Engineer: This site on the target sets a mixed chemical problem. A greasy patch of aromatic and aliphatic side chains lies across its strands, but lysines, acids and polar groups ring it. A binder has to fill the patch with oily side chains and still satisfy the polar rim. The target is an Invasion associated locus B family protein from Hyphomicrobiales, and the binder is a nanobody. Both are numbered sequentially along the chains shown.

Target sequence, possibly one domain of the protein: MRTAPLHVLLFAASAAFATTAWAQQPKPATQPTKPAAAAPAKPAAAAPAAGSPMLLLESKDWKAITAAGQKGKICFALTEPQKMEPPTLNHGKVYFFLTTRPAESVRNEPMLQVGYTLKEGSKVVLDVDGRKFQMFTRGDSAWLDNNVEPAGLIDALKKGKKLTATGTSGRGNPTNYAFSIAGLSGALDAVAKECK

Starting nanobody: EVQLVESGGGLVQPGGSLRLSCAASGFTSSSDFNSWVRQAPGKGLEWVSYIIQNFGIQNYADSVKGRFTISRDNSKNTLYLQMNSLRAEDTASYYCARETVSPSPHQVWGQGTLVTVSS

Co-folded model of the target and the binder:
């Protein structure tokens, strides 16, 4: 696929000397042959960019992370599912985020990230021990509907035992994710402390 | 399996512009950390810019701020770097990289594209 880009202009400046036969035979050890150019190697791991994501805390099944944004510091509480259905599909990477952006007065904004495109126009339904919260979808992500306050969901999560999310794949297949709430309070406390 | 392929490098005069592209072959997440990193001849790696689309995060190294713009087209699964007002010190191999926001990142790199800024 990738062509080696480097082509060299050859200019040989040759002095026109008579060839002199040296008394010695050519010494094989003194004439290194350049090996064929190796295929391009993957670069070494880059140094972390300024403001790249940094772990604040692991709290059981939840993590708290901070990063720099253009308008200031941003924090995330996030978790991965304990179970994904149907188990035979490739769900890709699935995360549930609660994002805080203090400079924009956004606190604990829920977002579901999946590893596929959600069906256009479909909803994701969050369920916390029977309490349901609707999310609208866009591409591979979902956010709470405009008239749903994040505080209601956060209160339900703090009091509940289980969180599930039910969505629809682009081909119309139902998908379901079960998330642990264990460690949520610790992660939210870390976010509140870091992103005042 | 995701592969990243950069394109758009080449020879350009100082003050010129180039747009680099990084096409992903496979699904990439809108919450991934997408970055450009460069390596000038004889130097180490220098991050240039990153974007996390779903969180509205875009940052630039001071050396390129105001001249370079990172963007991502999720429908085309492609990351871009618009480079304007190029200088000789921008000469480098430019790599795109992708990793998750999570603290256990899965990192993928492209093979790079060469940008030469010379009269």
């Amino acid at each position: 696929m990738r062509t080696a880009p480097l082509h060299v202009l050859l200019f040989a400046a040759s002095a026109a000397f008579a060839t002199t036969a040296w008394a010695q035979q050519p010494k094989p050890a003194t004439q290194p042959t350049k090996p064929a150019a190796a295929a391009p190697a993957k670069p070494a791991a880059a140094a972390p960019a300024a403001g790249s994501p940094m772990l604040l805390l692991e709290s059981k099944d939840w993590k708290a992370i901070t990063a720099a944004g253009q308008k200031g510091k941003i924090c995330f509480a996030l978790t991965e599912p304990q179970k994904m259905e149907p188990p035979t599909l490739n769900h890709g990477k699935v995360y549930f985020f609660l994002t805080t952006r203090p400079a924009e007065s956004v606190r604990n904004e829920p977002m579901l990230q999946v590893g596929y495109t959600l069906k256009e126009g479909s909803k994701v339904v969050l369920d916390v021990d029977g309490r349901k919260f609707q999310m609208f979808t866009r591409g591979d992500s979902a956010w709470l509907d405009n008239n749903v306050e994040p505080a209601g969901l956060i209160d339900a999560l703090k009091k509940g035992k289980k969180l599930t999310a039910t969505g629809t794949s682009g081909r119309g297949n139902p998908t379901n994710y079960a998330f642990s709430i264990a460690g949520l309070s610790g992660a939210l406390d870390a976010v509140a402390k870091e992103c005042k | 399996e995701v592969q990243l392929v950069e394109s758009g490098g080449g020879l350009v005069q100082p003050g010129g512009s180039l747009r680099l592209s990084c096409a992903a072959s496979g699904f990439t997440s809108s919450s991934d950390f997408n970055s450009w990193v460069r390596q000038a001849p004889g130097k180490g790696l220098e991050w240039v810019s990153y974007i996390i689309q779903n969180f509205g995060i875009q940052n630039y190294a001071d050396s390129v701020k105001g001249r370079f713009t990172i963007s991502r087209d999720n429908s085309k699964n492609t990351l871009y770097l618009q480079m304007n007002s190029l200088r000789a010190e921008d000469t480098a191999s430019y790599y795109c990289a992708r990793e998750t926001v999570s603290p256990s990142p899965h990192q993928v790199w492209g093979q790079g594209t060469l940008v030469t800024v010379s009269s």

Analyst: Nothing discussed here has been made or tested in a laboratory; the structures and the binding effects are all predictions. In the starting model, the binder's Phe55, in CDR2, covers the target's Phe76, Phe97, Thr99 and Met111. Nearby, binder Ile57 packs against target Gly69, Ile74 and Phe76. CDR1 handles the rim, where binder Ser29 and Ser31 hydrogen-bond to target Gln113 and binder Ser30 to target Asp140. CDR3 adds Val101, against target Pro53 and Phe76. This is the first baseline.

Engineer: The first round is Ser30Ile, in CDR1. What does it do?

Analyst: The swap is computed to be unfavorable, so the baseline stays. Ser30 hydrogen-bonds to target Asp140 through both side chain and backbone. The Ile30 variant has no reliable predicted placement, so its contacts can't be read. A likely reason is that an oily side chain cannot return a hydrogen bond to an acid.

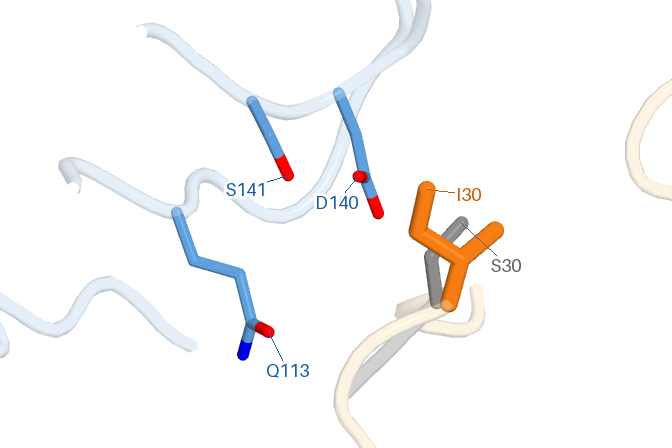
Ser30Ile, with the old side chain in gray, the new one in orange and target residues Gln113, Asp140 and Ser141 in blue. Dashes in these pictures mark polar contacts in a single prediction; the text follows the consensus of the predictions, so the two can differ.

Engineer: Next is Asn54Glu, in CDR2.

Analyst: The modelled interface deteriorates badly, and the baseline is kept. Asn54 hydrogen-bonds to target Gln113 and Ser141 and packs against Met111 and Trp143. With Glu54 the model settles on no trustworthy pose. Glu is close to Asn in size but negatively charged, and that charge probably suits these neutral neighbors poorly.

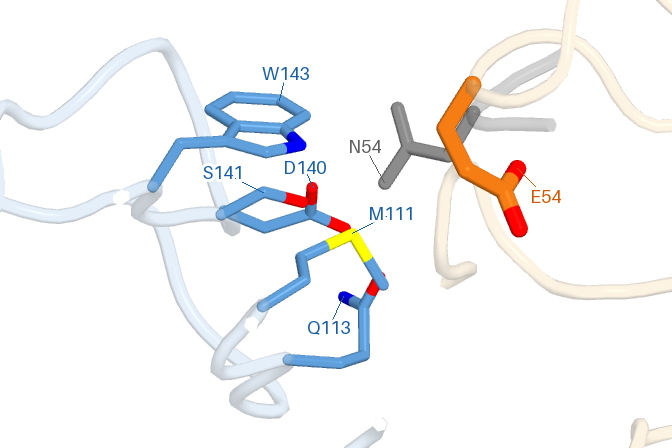
Asn54Glu, laid onto the earlier design's pose, near target Met111, Gln113, Asp140, Ser141 and Trp143.

Engineer: This round combines Phe55Leu/Val101Leu/Gln107Trp, one swap in CDR2 and two in CDR3.

Analyst: Together they are computed to be unfavorable, and the baseline stands. Phe55 and Val101 both touch the greasy patch, while Gln107 has no steady target contact. The variant's placement is too uncertain to show what replaces them, so the loss can't be assigned to any one swap.

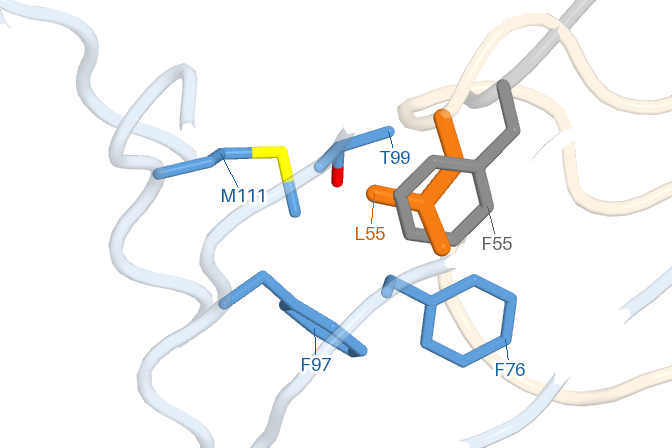
Phe55Leu beside target Phe76, Phe97, Thr99 and Met111.

Engineer: Ile57Leu is on its own, also in CDR2. The two side chains are equally oily and differ only in shape.

Analyst: The modelled interface deteriorates, so Ile57 stays in the baseline. It packs against target Gly69, Ile74 and Phe76; for Leu57 there is no dependable pose to compare. Since greasiness hardly changes, the shape of the side chain probably matters here.

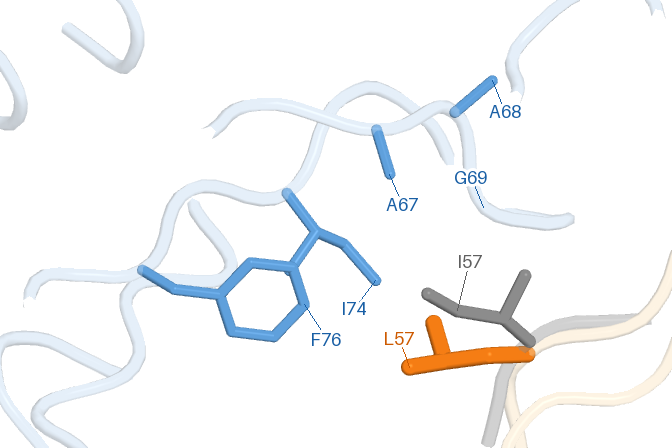
Ile57Leu, laid onto the earlier design's pose, near target Ala67, Ala68, Gly69, Ile74 and Phe76.

Engineer: Pro105Val, in CDR3, is also a single swap.

Analyst: It is computed to be favorable and becomes the new baseline. Neither Pro105 nor Val105 holds a steady target contact. The pose shifts, and the side chain of binder Tyr50 trades a hydrogen bond to the backbone of target Ala68 for one to the backbone of Ser52. That exchange doesn't explain the predicted gain.

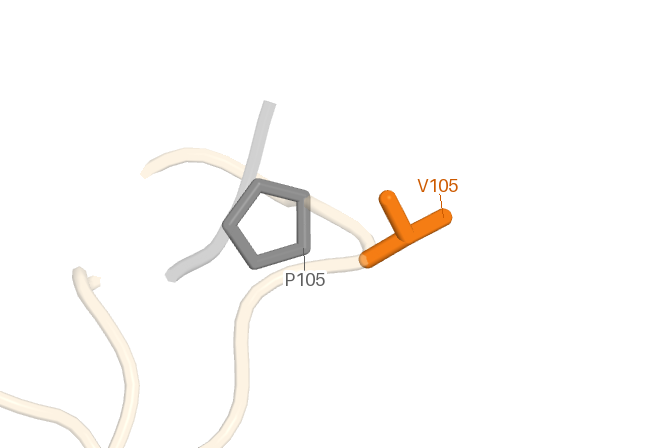
Pro105Val, with the old binder laid onto the new pose; no target residue is close enough to be drawn.

Engineer: On that baseline comes Ser30Ile/Asn54Ser/Val101Leu, touching all three CDRs.

Analyst: The trio is computed to be strongly unfavorable, and the baseline holds. It puts at risk Ser30's hydrogen bonds to target Asp140, Asn54's to Gln113 and Ser141, and Val101's packing on Phe97. No new contacts can be read with confidence. Losing the polar group at 30 may contribute, but this round can't separate the three.

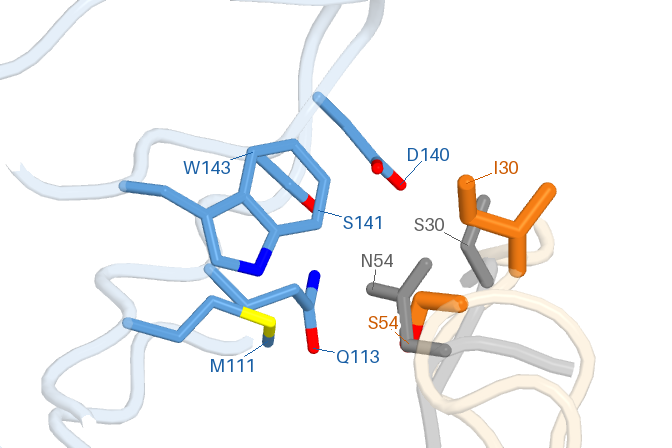
Asn54Ser and Ser30Ile near target Met111, Gln113, Asp140, Ser141 and Trp143.

Engineer: Ser30Asp/Pro103Leu/Gln107Glu puts two acids and a leucine into CDR1 and CDR3.

Analyst: The prediction is roughly level, so the baseline doesn't change. Asp30 sits close to target Asp140, a pairing of like charges. Leu103 spreads over target Pro53, Met54, Leu55 and Ile65, where Pro103 met only Ile65. Glu107 makes only slight contact with Lys42. Binder Phe27 also loses its packing on Tyr116 and Asp140. Gains and losses may offset each other, though the round doesn't isolate them.

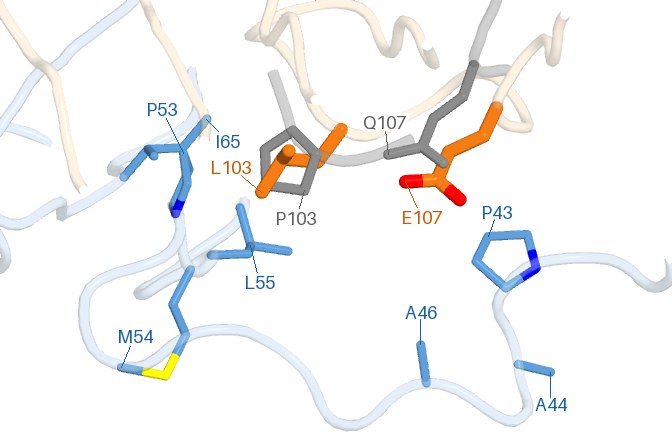
Pro103Leu and Gln107Glu near target Pro43, Ala44, Ala46, Pro53, Met54, Leu55 and Ile65.

Engineer: Now Phe27Met/Phe55Leu/Gln58Lys, one swap in CDR1 and two in CDR2.

Analyst: The combination is computed to be unfavorable, and the baseline remains. Phe27 packs on target Gly115, Tyr116 and Asp140, while Met27 only grazes Asn90. Leu55 keeps Phe76, Phe97 and Met111 but leaves Thr99. Lys58 still packs on Gln70 but drops the hydrogen bond that Gln58 makes there. The lost aromatic packing at 27 is one plausible cause among several.

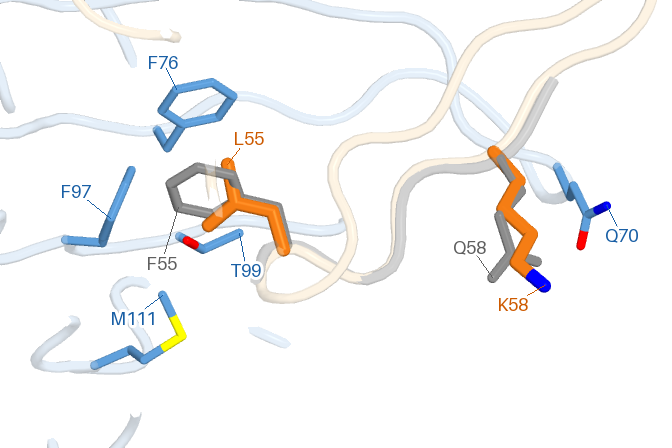
Phe55Leu and Gln58Lys, with the old binder laid onto the new pose, near target Gln70, Phe76, Phe97, Thr99 and Met111.

Engineer: Asn54Ser/Phe55Leu/Gln107Tyr pairs two neighboring CDR2 swaps with one in CDR3.

Analyst: The modelled interface improves greatly, and all three swaps enter the baseline. Ser54 gives up Asn54's hydrogen bonds and packs only on target Gln113. Leu55 stays on Phe76, Phe97 and Met111, and its backbone gains a hydrogen bond to Arg101. Tyr107 has no steady contact yet. Phe27 loses its earlier packing, so the gain comes despite some losses. A smaller oily residue at 55 may fit the shifted pose well, but the credit belongs to the set.

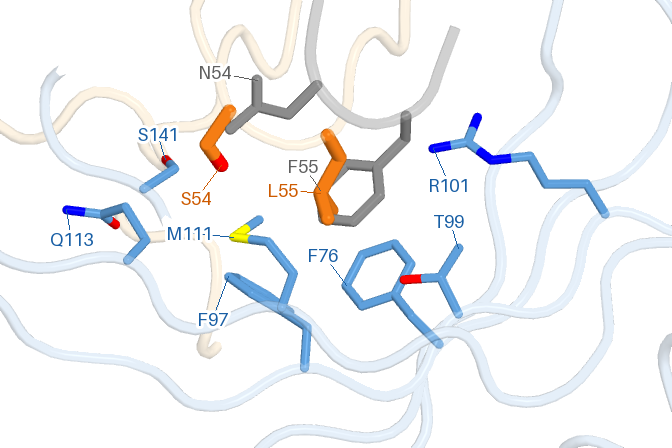
Phe55Leu and Asn54Ser near target Phe76, Phe97, Thr99, Arg101, Met111, Gln113 and Ser141.

Engineer: Phe33Ile/Gln58Ile/Val101Leu places an aliphatic residue in each CDR.

Analyst: This set is computed to be favorable and is carried forward as the baseline. Ile33 keeps the packing on target Pro53, and Leu101 keeps Phe76, Tyr95 and Phe97. At 58, loose contacts give way to a backbone-to-backbone hydrogen bond with Gln70. Aliphatic side chains seem to suit this greasy surface, but no single swap earns the credit.

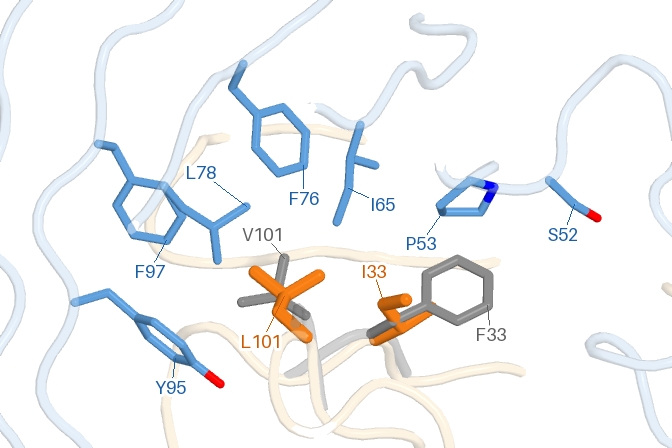
Val101Leu and Phe33Ile near target Ser52, Pro53, Ile65, Phe76, Leu78, Tyr95 and Phe97.

Engineer: Ile52Gln/Glu99Leu/Pro103Gly changes one CDR2 position and two in CDR3.

Analyst: The modelled interface deteriorates, and the baseline stays put. Gln52 has only marginal contact, as Ile52 did. Leu99 gains packing on target Pro53, and the backbone of Gly103 hydrogen-bonds to Lys63 and Glu80. Yet the pose shifts, and binder Ser29, Ser30 and Ser31 lose their hydrogen bonds to Gln113 and Asp140. Those lost polar contacts probably outweigh the new ones.

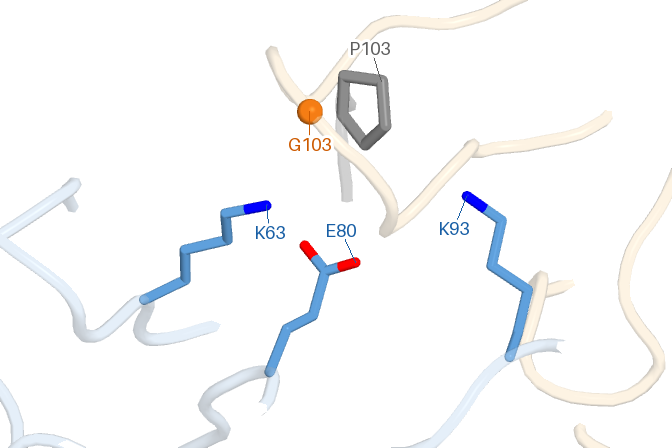
Pro103Gly near target Lys63, Glu80 and Lys93.

Engineer: Ser30Val/Tyr50Phe/Ser102Gly removes a side-chain hydroxyl at each of three positions.

Analyst: It is computed to be strongly unfavorable, so the baseline is retained. Val30 loses the hydrogen bond to target Asp140. Phe50 loses those to the backbone of Gly51 and Ala68, though it still packs on Pro53. Gly102 gives up its side-chain contacts with Lys63 and Glu80 and keeps only backbone hydrogen bonds. The shared loss of hydroxyls is a reasonable explanation, without showing which matters most.

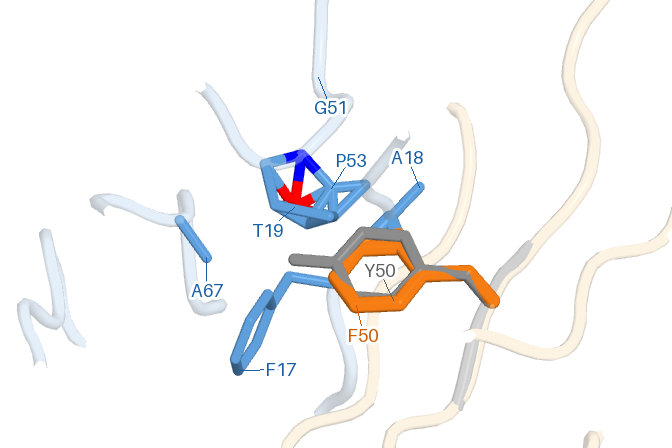
Tyr50Phe, with the old binder laid onto the new pose, near target Phe17, Ala18, Thr19, Gly51, Pro53 and Ala67.

Engineer: Ser30Ile returns alone, now on the present baseline.

Analyst: It is computed to be unfavorable here too, and Ser30 remains. This time the pose is readable: Ile30 packs on target Gln113 and Asp140 but loses the hydrogen bond to Asp140. Binder Ser29 and Asn74 also lose hydrogen bonds on this rim. Oily contact appears to be a poor substitute for polar pairing.

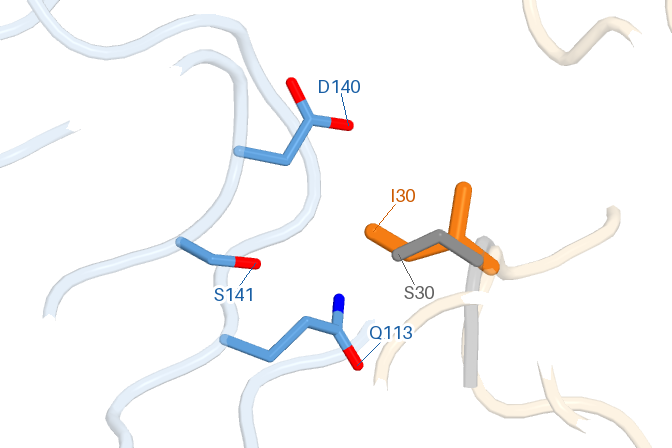
Ser30Ile near target Gln113, Asp140 and Ser141.

Engineer: Tyr50Arg/Ser54Ile/Ile57Leu makes three swaps within CDR2.

Analyst: The modelled interface deteriorates sharply, and the baseline is unchanged. Arg50 hydrogen-bonds to target Ser52 but loses the backbone of Gly51 and Ala68, along with Pro53. Ile54 gains packing on Met111, Gln113 and Ser141. Leu57 loses Phe76, and binder Leu55 lets go of Met111. Weaker cover of the greasy patch may be part of the cause, but the swaps can't be separated.

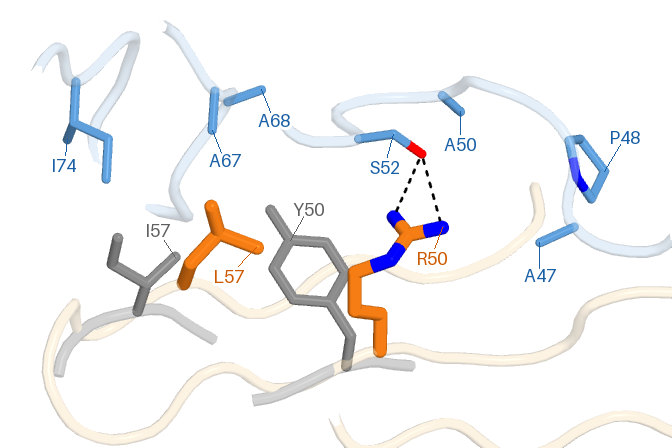
Tyr50Arg and Ile57Leu near target Ala47, Pro48, Ala50, Ser52, Ala67, Ala68 and Ile74.

Engineer: Pro103Gly comes by itself this time.

Analyst: It is computed to be nearly neutral, and the baseline keeps Pro103. Pro103 only brushes target Lys63, Glu80 and Lys93, and Gly103 only Lys63. Neighboring Ser102 exchanges its side-chain hydrogen bonds to Lys63 and Glu80 for a backbone one to Lys63. With so little contact at 103 to begin with, a small effect is unsurprising.

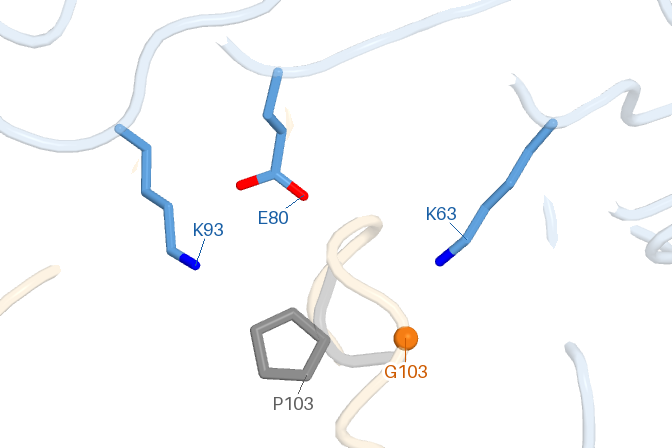
Pro103Gly near target Lys63, Glu80 and Lys93.

Engineer: And Ser31Arg/Ser102Val/Ser104Thr, across CDR1 and CDR3?

Analyst: The trio is computed to be strongly unfavorable, and the baseline stands. Ser31 packs on target Tyr95 and Phe97 and hydrogen-bonds to Gln113; Ser102 hydrogen-bonds to Lys63 and Glu80; Ser104 has no steady contact. The variant yields no reliable pose. Bulk and charge at 31, or the lost hydroxyl at 102, could each be to blame.

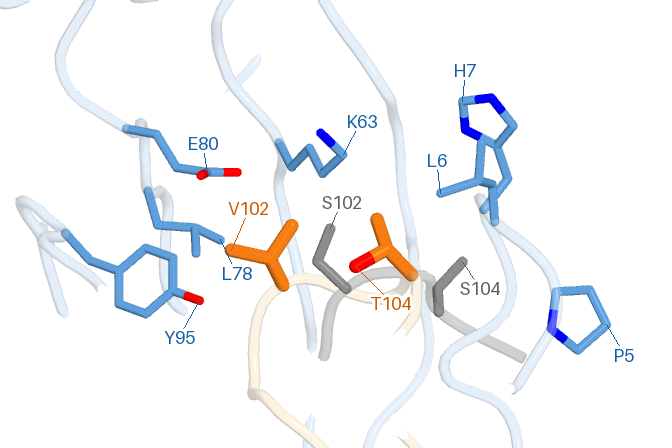
Ser102Val and Ser104Thr near target Pro5, Leu6, His7, Lys63, Leu78, Glu80 and Tyr95.

Engineer: So which design ends up best?

Analyst: The baseline set by Phe33Ile/Gln58Ile/Val101Leu, which also carries Pro105Val and Asn54Ser/Phe55Leu/Gln107Tyr. It is predicted to bind far better than the start.

Final nanobody: EVQLVESGGGLVQPGGSLRLSCAASGFTSSSDINSWVRQAPGKGLEWVSYIIQSLGIINYADSVKGRFTISRDNSKNTLYLQMNSLRAEDTASYYCARETLSPSVHYVWGQGTLVTVSS

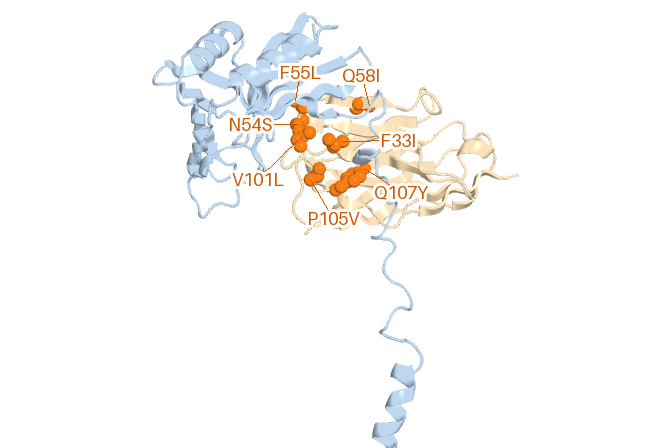
The whole final complex, with the target in pale blue, the binder in pale orange and the side chains that differ from the start as orange spheres.

Engineer: What does this target want from a binder?

Analyst: The predictions favor an oily center with a polar edge. At the center, binder Leu55, Ile57 and Leu101 cover target Phe76, with Leu55 and Leu101 also on Phe97. Keep Ile at 57, since Leu alone is predicted to be worse. Leu at 55 and 101 belongs to the best design, but each also appears in losing combinations, so its own value is unsettled.

At the edge, keep Ser30 for target Asp140. Ile there is unfavorable in both single tests, and Val also sits in a losing set. Ser29 and Ser31 serve Gln113, and Ser102 serves Lys63 and Glu80. Small hydroxyl side chains look right at 31 and 102, though their replacements were only tried in groups. The same doubt covers Tyr50, whose side chain hydrogen-bonds to the backbone of Gly51 and Ala68.

At 54, avoid Glu; Ser is part of the best design, though never tested alone. Position 103 appears tolerant, as Gly alone changes little. Val105 is favored for reasons the contacts don't reveal. Above all, the predictions warn against trading the rim's hydrogen bonds for more grease.